# Mutating a minibinder against 7,8-dihydroneopterin aldolase

The target was 7,8-dihydroneopterin aldolase from Alphaproteobacteria.

Target sequence: MNQPAPVQPLTVQEPAWRTRRIFVRDLVVPCLIGVHRHEKDGRQRVRINLDLDVAEDEAAHGDRLVNVVCYEEIISAIRRITDAGHINLVETLAERVADYCLGDPRVRMARVRIEKLDVFADAGSVGVEIERANRAQ

Starting binder: SALERLKREVLAFVEEGLREVEDEEDREAYEYLERMVREARNLMALFRAGFKFLFLIGEPDPAMERILDRVWDADEEYRRRHGPSGAAAQQ

Co-folded model of the target and the binder:
Amino acid sequence: MNQPAPVQPLTVQEPAWRTRRIFVRDLVVPCLIGVHRHEKDGRQRVRINLDLDVAEDEAAHGDRLVNVVCYEEIISAIRRITDAGHINLVETLAERVADYCLGDPRVRMARVRIEKLDVFADAGSVGVEIERANRAQ
Amino acid sequence: SALERLKREVLAFVEEGLREVEDEEDREAYEYLERMVREARNLMALFRAGFKFLFLIGEPDPAMERILDRVWDADEEYRRRHGPSGAAAQQ
Repeated sequence: MNQPAPVQPLTVQEPAWRTRRIFVRDLVVPCLIGVHRHEKDGRQRVRINLDLDVAEDEAAHGDRLVNVVCYEEIISAIRRITDAGHINLVETLAERVADYCLGDPRVRMARVRIEKLDVFADAGSVGVEIERANRAQ
Repeated sequence: SALERLKREVLAFVEEGLREVEDEEDREAYEYLERMVREARNLMALFRAGFKFLFLIGEPDPAMERILDRVWDADEEYRRRHGPSGAAAQQ
């Protein structure tokens, strides 16, 4: 009999991975953004929407701020990112925000929508939405 | 690389802070920062580690702010040279 000893399904607890959705809705910030010459002289209104899926099994730890993803911190970071200087593409801003969020391994997925509100009089907004995930880290 | 140089700067900041820290919550913030810096694989992850440290401490720290400004500038330069796809992992 050349079959290895049958591996019975381990009574392994399924990973008790749960995620919590952290979100920021409709954060509007002034931002130097865009590639056109007229866009380099003044700030435009940019609307940011963010959804993060955060692992709860690593956050079950005594109501400690060091152990959780906090949207106050994230909003403060977004403001710093948008204030750091001119950004050419909305995709670049979206990637920087996503990269920031995913810098915490507890964040499993980040969805970032960036909308320019002042580009066309007859469109409410134009922009991008991206979704990025932490894989095996 | 810029990433490895800046990680060393942050780790030096941590070592000095841990020698002087008296408060348990501040100690936890330094220990968090050390872990996150060692795990950071790109400049923005390093930026997040330092920025969350400032949030956890709850007060300004000019030395960390200067490091974060340099991390940001390095990330901008790296992206200009390598484009958006170059941010995933940095040497």

All structures and outcomes described here were predicted by a model, and none was measured in an experiment.

## 1. M44W

M44W, in the binder's third helix, left predicted binding about unchanged. The methionine had rested against target D99 and Y100. Tryptophan kept D99, reached I81 and R96, and hydrogen-bonded to the R96 backbone. Other contacts loosened, including that of binder F47 with target Y100, so gains and losses may have cancelled. M44 stayed.

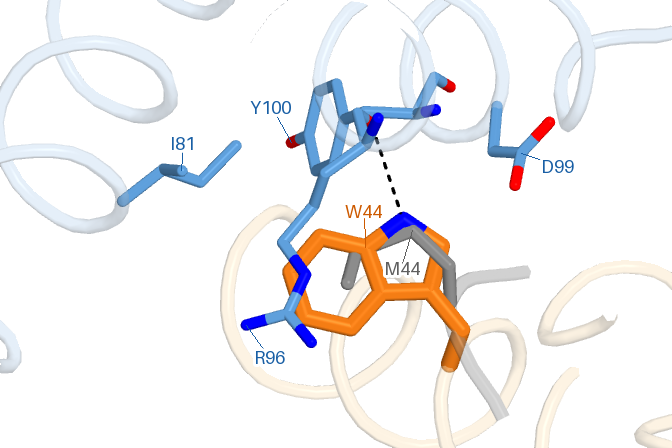
M44W beside target I81, R96, D99 and Y100, with the old side chain gray, the new one orange and target residues blue. Here and below, any dashes link polar atoms that lie close in one sampled model; some don't hold up in repeat predictions, and the text doesn't count them.

## 2. E39I

Predicted affinity fell sharply with E39I in helix 2. The glutamate had only grazed target P105, yet the model could not place the mutant reliably, so the contacts did not explain the loss. A hydrophobic, beta-branched residue may have suited this helical position poorly.

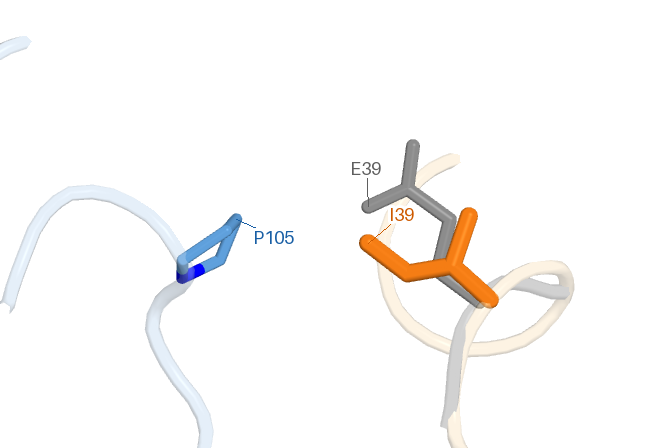
E39I near target P105, with the mutant overlaid on the earlier design's pose.

## 3. F51R + E65M

F51R + E65M gave a large predicted loss. F51, in helix 3, had nestled against target S76, A77, R80 and Y100, while E65, in helix 4, formed a salt bridge with R80. No dependable complex emerged. Adding a positive charge beside R80 while removing a negative partner was a plausible cause, though this mutant could not separate the two effects.

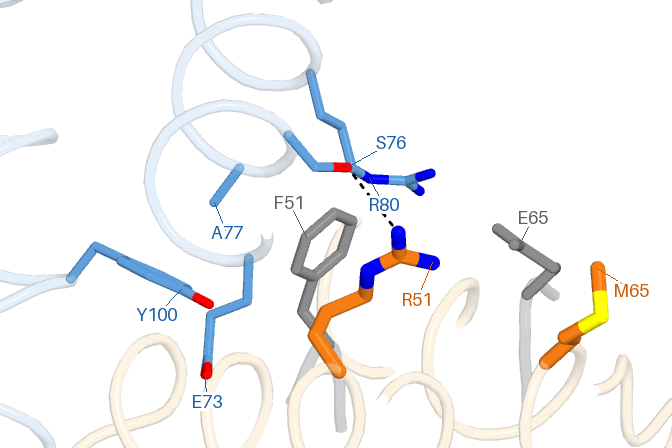
F51R + E65M with target E73, S76, A77, R80 and Y100.

## 4. R79S

With R79S in helix 4, predicted binding was reduced. The arginine had lain along target R96 and formed a salt bridge with D99, whereas serine only brushed R96. The long side chain and its pairing with D99 apparently outweighed any repulsion between the two arginines.

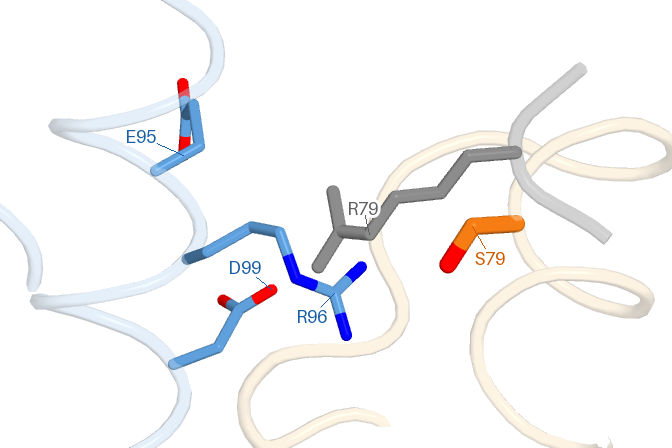
R79S opposite target E95, R96 and D99.

## 5. E25S + E39K

The helix 2 pair E25S + E39K made little difference to predicted affinity. The glutamates had made glancing contact with target R64 and P105, respectively, and neither replacement held a lasting contact. Since lysine was tolerated here, the E39I loss probably reflected the isoleucine more than the missing negative charge. The starting binder remained the best design so far.

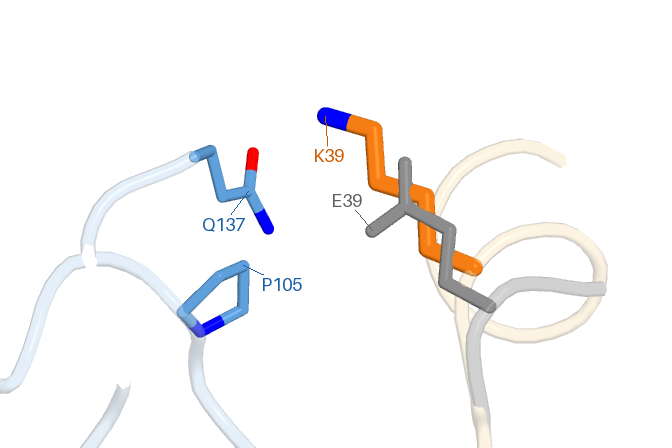
E39K near target P105 and Q137.

## 6. R48W + F55L

R48W + F55L, both in helix 3, made the design far less likely to bind, by the model. R48 had formed a salt bridge with target E73, hydrogen-bonded to the backbones of Y100 and C101, and also lain against G103 and D104. F55 had covered target L65, C70, E72 and E73. Two well-connected positions changed together and the mutant's placement was uncertain, so neither mutation could be singled out.

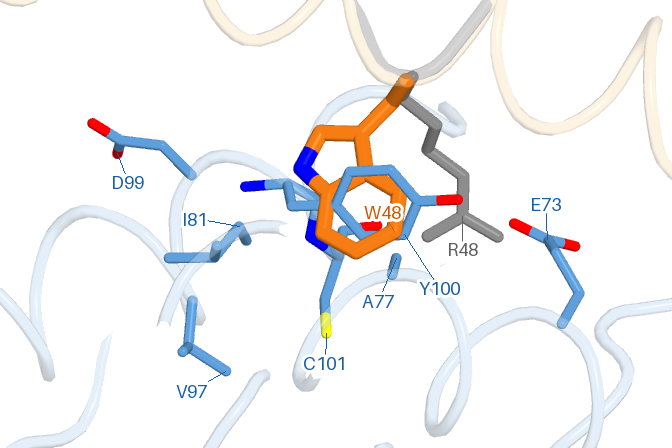
R48W overlaid on the earlier design's pose, among target residues including E73, Y100 and C101.

## 7. F51R

On its own, F51R caused a steep drop in predicted affinity. The model again found no convincing binding mode, although binder E65 was still present, so this mutation was enough to produce a loss like that of mutant 3. The target patch of S76, A77, R80 and Y100 seemed to favor a neutral ring over a positive charge next to R80.

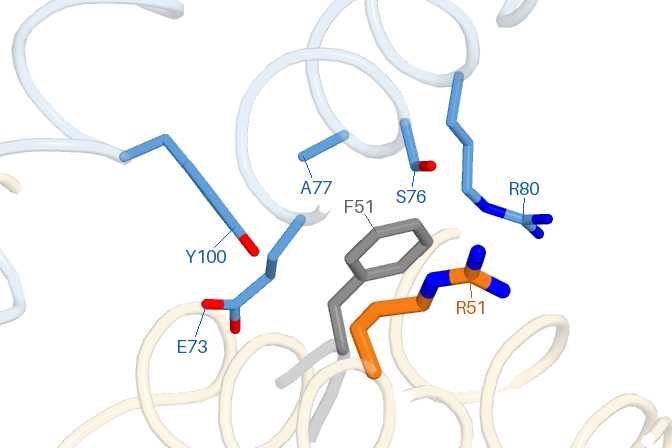
F51R facing target E73, S76, A77, R80 and Y100.

## 8. A88R

A88R in helix 5 improved predicted binding. Alanine had made no consistent contact, but arginine reached target E95 and D99 and formed salt bridges with both. It also leaned on target R132 despite their shared charge, and binder A45 picked up target G103. Engaging the acidic pair likely drove the gain. A88R was carried forward into the best design so far.

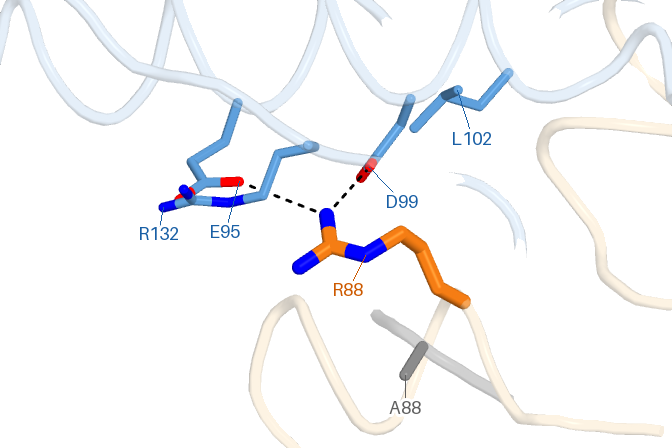
A88R with target E95, D99, L102 and R132.

## 9. R88E

Reversing that charge with R88E brought a predicted loss. Glutamate gave up the salt bridges to target E95 and D99 and found no stable partner, not even the positive R132. This fitted the idea that the two acids set the site's preference, and R88 was retained.

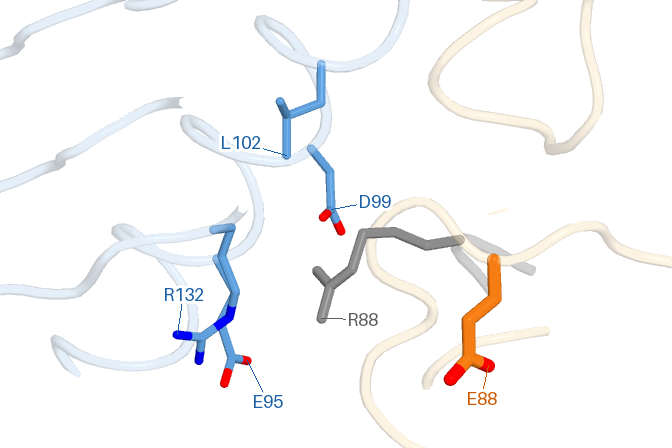
R88E with target E95, D99, L102 and R132.

## 10. R48Y + K52R

The helix 3 mutant R48Y + K52R was far inferior by the score. Tyrosine still touched target Y100, G103 and D104 and added a hydrogen bond to D104, but lost the E73 salt bridge and the backbone bonds to Y100 and C101. Binder R52 kept the lysine's bond to the target V68 backbone, added one to L65 and paired with E73. The lost backbone bonds may have mattered more than these additions, although either mutation could have been responsible.

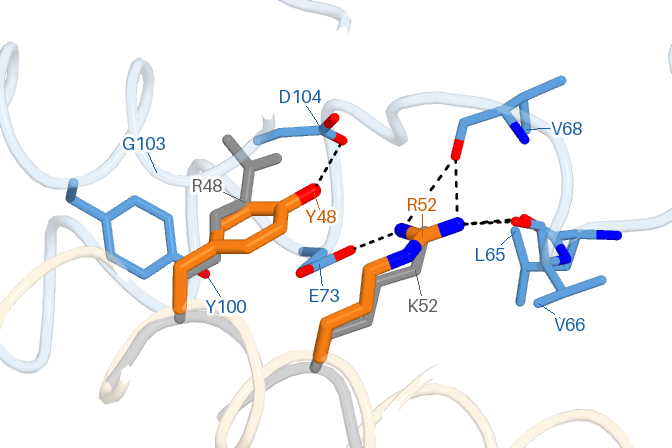
R48Y + K52R among target L65, V66, V68, E73, Y100, G103 and D104.

## 11. R48L + R88Y

Predicted binding was greatly reduced by R48L + R88Y. There was no trustworthy complex to inspect, but leucine could not have made arginine's side-chain hydrogen bonds to target Y100 and C101, and tyrosine had no positive charge for E95 and D99. Both changes may have contributed.

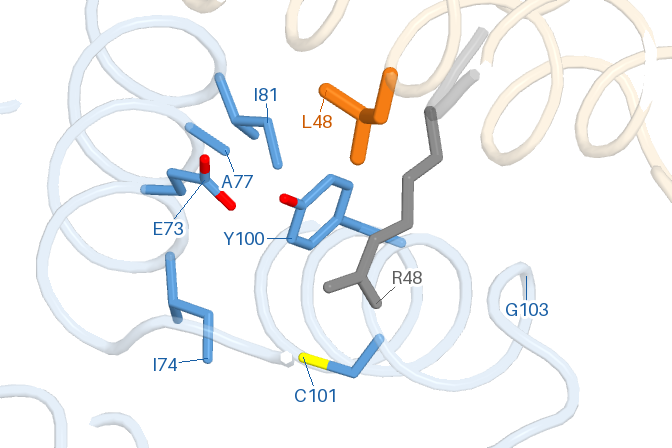
R48L among target residues including E73, Y100, C101 and G103.

## 12. F55N

F55N lowered predicted affinity. Where phenylalanine had spanned target L65, C70, E72 and E73, the small, polar asparagine met only E73. Lost nonpolar packing was the likely reason, and the A88R mutant remained the best design so far.

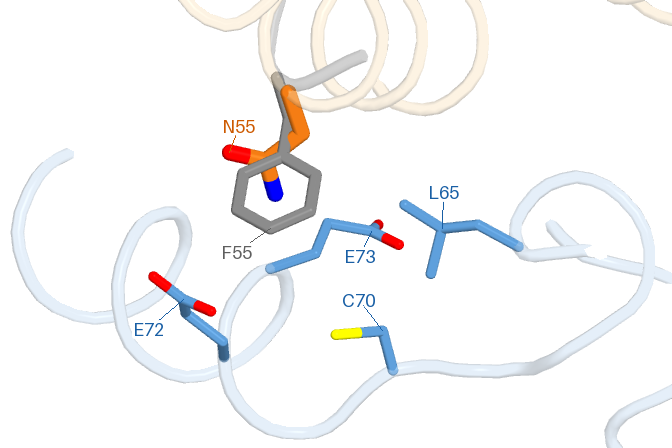
F55N beside target L65, C70, E72 and E73.

## 13. R48H + A89N

R48H + A89N produced a predicted gain. Histidine kept the hydrogen bond to the target Y100 backbone and the packing against Y100, G103 and D104. It gave up C101 and E73, while binder K52 took over the E73 salt bridge. Position 89, in helix 5, made no persistent contact before or after.

Histidine may have offered a compact way to keep a backbone bond that tyrosine had lost, but its effect was not isolated from that of A89N. Both mutations joined A88R in the best design so far.

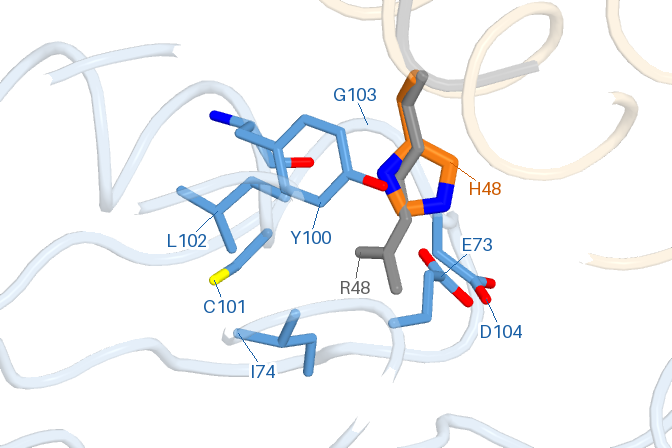
R48H with target E73, I74 and the stretch from Y100 to D104.

## 14. F55Y

Predicted affinity held roughly level with F55Y. Tyrosine preserved the packing against target L65, C70, E72 and E73 and added a hydrogen bond to E72. That bond may simply have replaced bonds to water, and the mutation was not adopted.

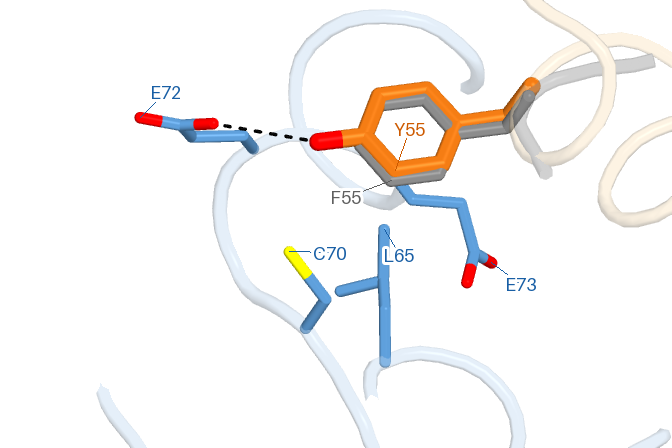
F55Y beside target L65, C70, E72 and E73.

## 15. F55W

The F55W mutant was about as likely to bind, by the model, as the best design so far. Tryptophan stayed on target E72 and E73 but traded L65 and C70 for S76. Taken with F55N and F55Y, this suggested that a broad ring mattered more than the exact residues it covered. F55 was kept.

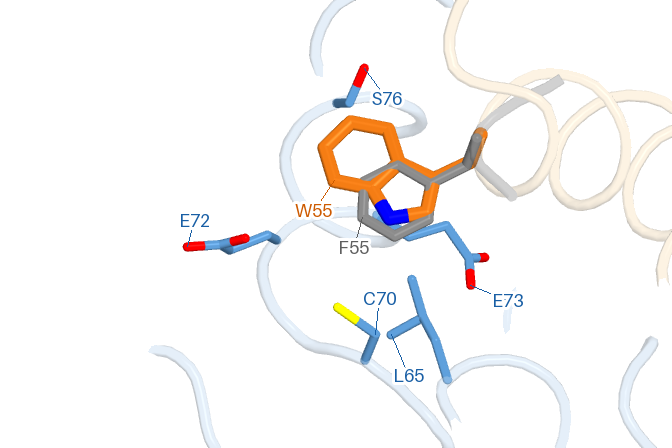
F55W beside target L65, C70, E72, E73 and S76.

## 16. K52E

K52E reduced predicted binding. Lysine had hydrogen-bonded to the target V68 backbone and paired with E73, despite lying near R106. Glutamate lost both interactions and sat close to the target's acidic E73 and D104, which probably repelled it. Elsewhere, binder P84 lost contact with target E95. K52 stayed.

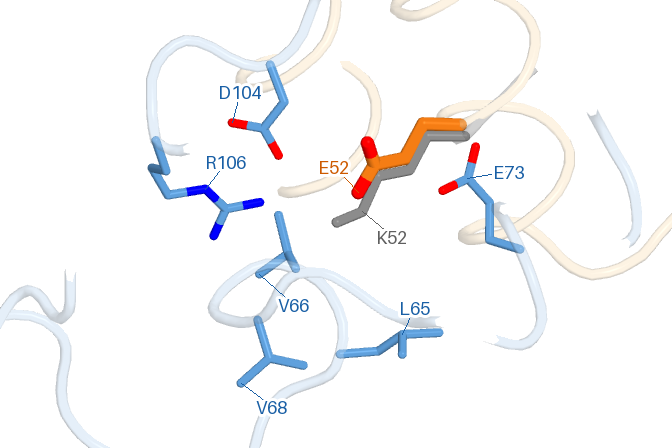
K52E among target L65, V66, V68, E73, D104 and R106.

## 17. S85E

Predicted affinity rose with S85E in helix 5, and the mutation was kept. Neither serine nor glutamate contacted the target consistently. Elsewhere, binder R88 packed more steadily against target R132, and binder R41 came near the like-charged target R135. These shifts did not clearly explain the gain, which may have come from an indirect effect on helix 5.

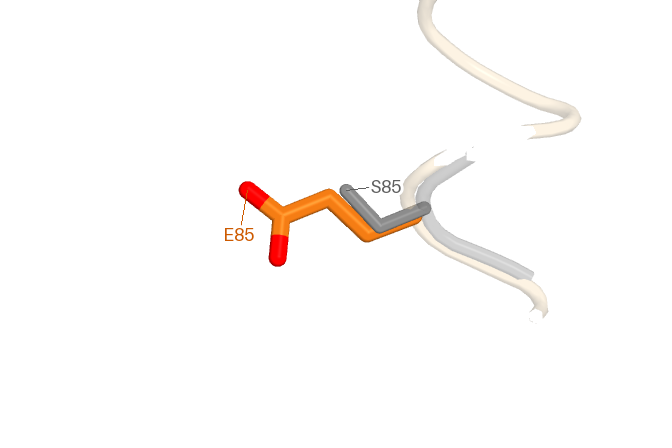
S85E, with no target residue close enough to be drawn.

## The final design and what the target favored

The best design overall carried R48H + S85E + A88R + A89N. Its predicted binding was greatly improved over the start, and the model was confident in its interface.

Final binder: SALERLKREVLAFVEEGLREVEDEEDREAYEYLERMVREARNLMALFHAGFKFLFLIGEPDPAMERILDRVWDADEEYRRRHGPEGARNQQ

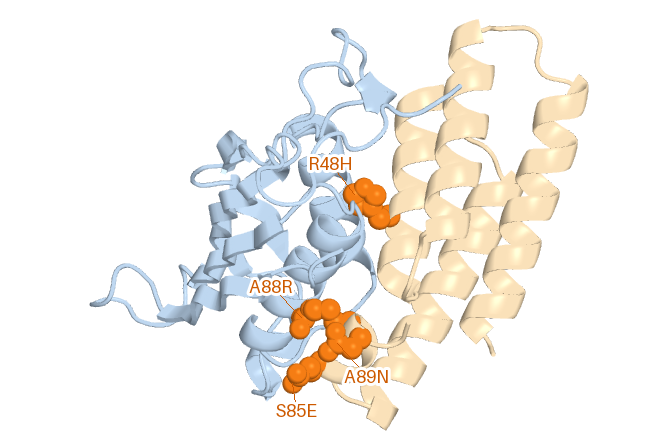
The final complex, with the target pale blue, the binder pale orange and the side chains that differ from the start as orange spheres.

The predictions favored an interface centered on binder helix 3, with phenylalanine at 51 against target S76, A77, R80 and Y100, and an aromatic ring at 55 over E72 and E73. Position 48 did best with histidine or arginine bonding to the target Y100 backbone, although it was only ever changed alongside another position. Lysine at 52 suited target E73 and the V68 backbone.

Around that core, the model preferred complementary charges: arginine at binder 79 for target D99, and arginine at 88 for E95 and D99. Binder E65 and D69 paired with target R80, though neither was tested alone. Glutamate at 85 helped without a direct contact.

The predictions argued against arginine at binder 51, glutamate at 52 or 88, small polar residues at 55 or 79, and isoleucine at 39. Tryptophan, tyrosine and leucine at 48 were suspect, as each appeared in a double mutant with a large predicted loss. Extra bulk or an extra hydrogen bond at 44 or 55 brought no predicted benefit.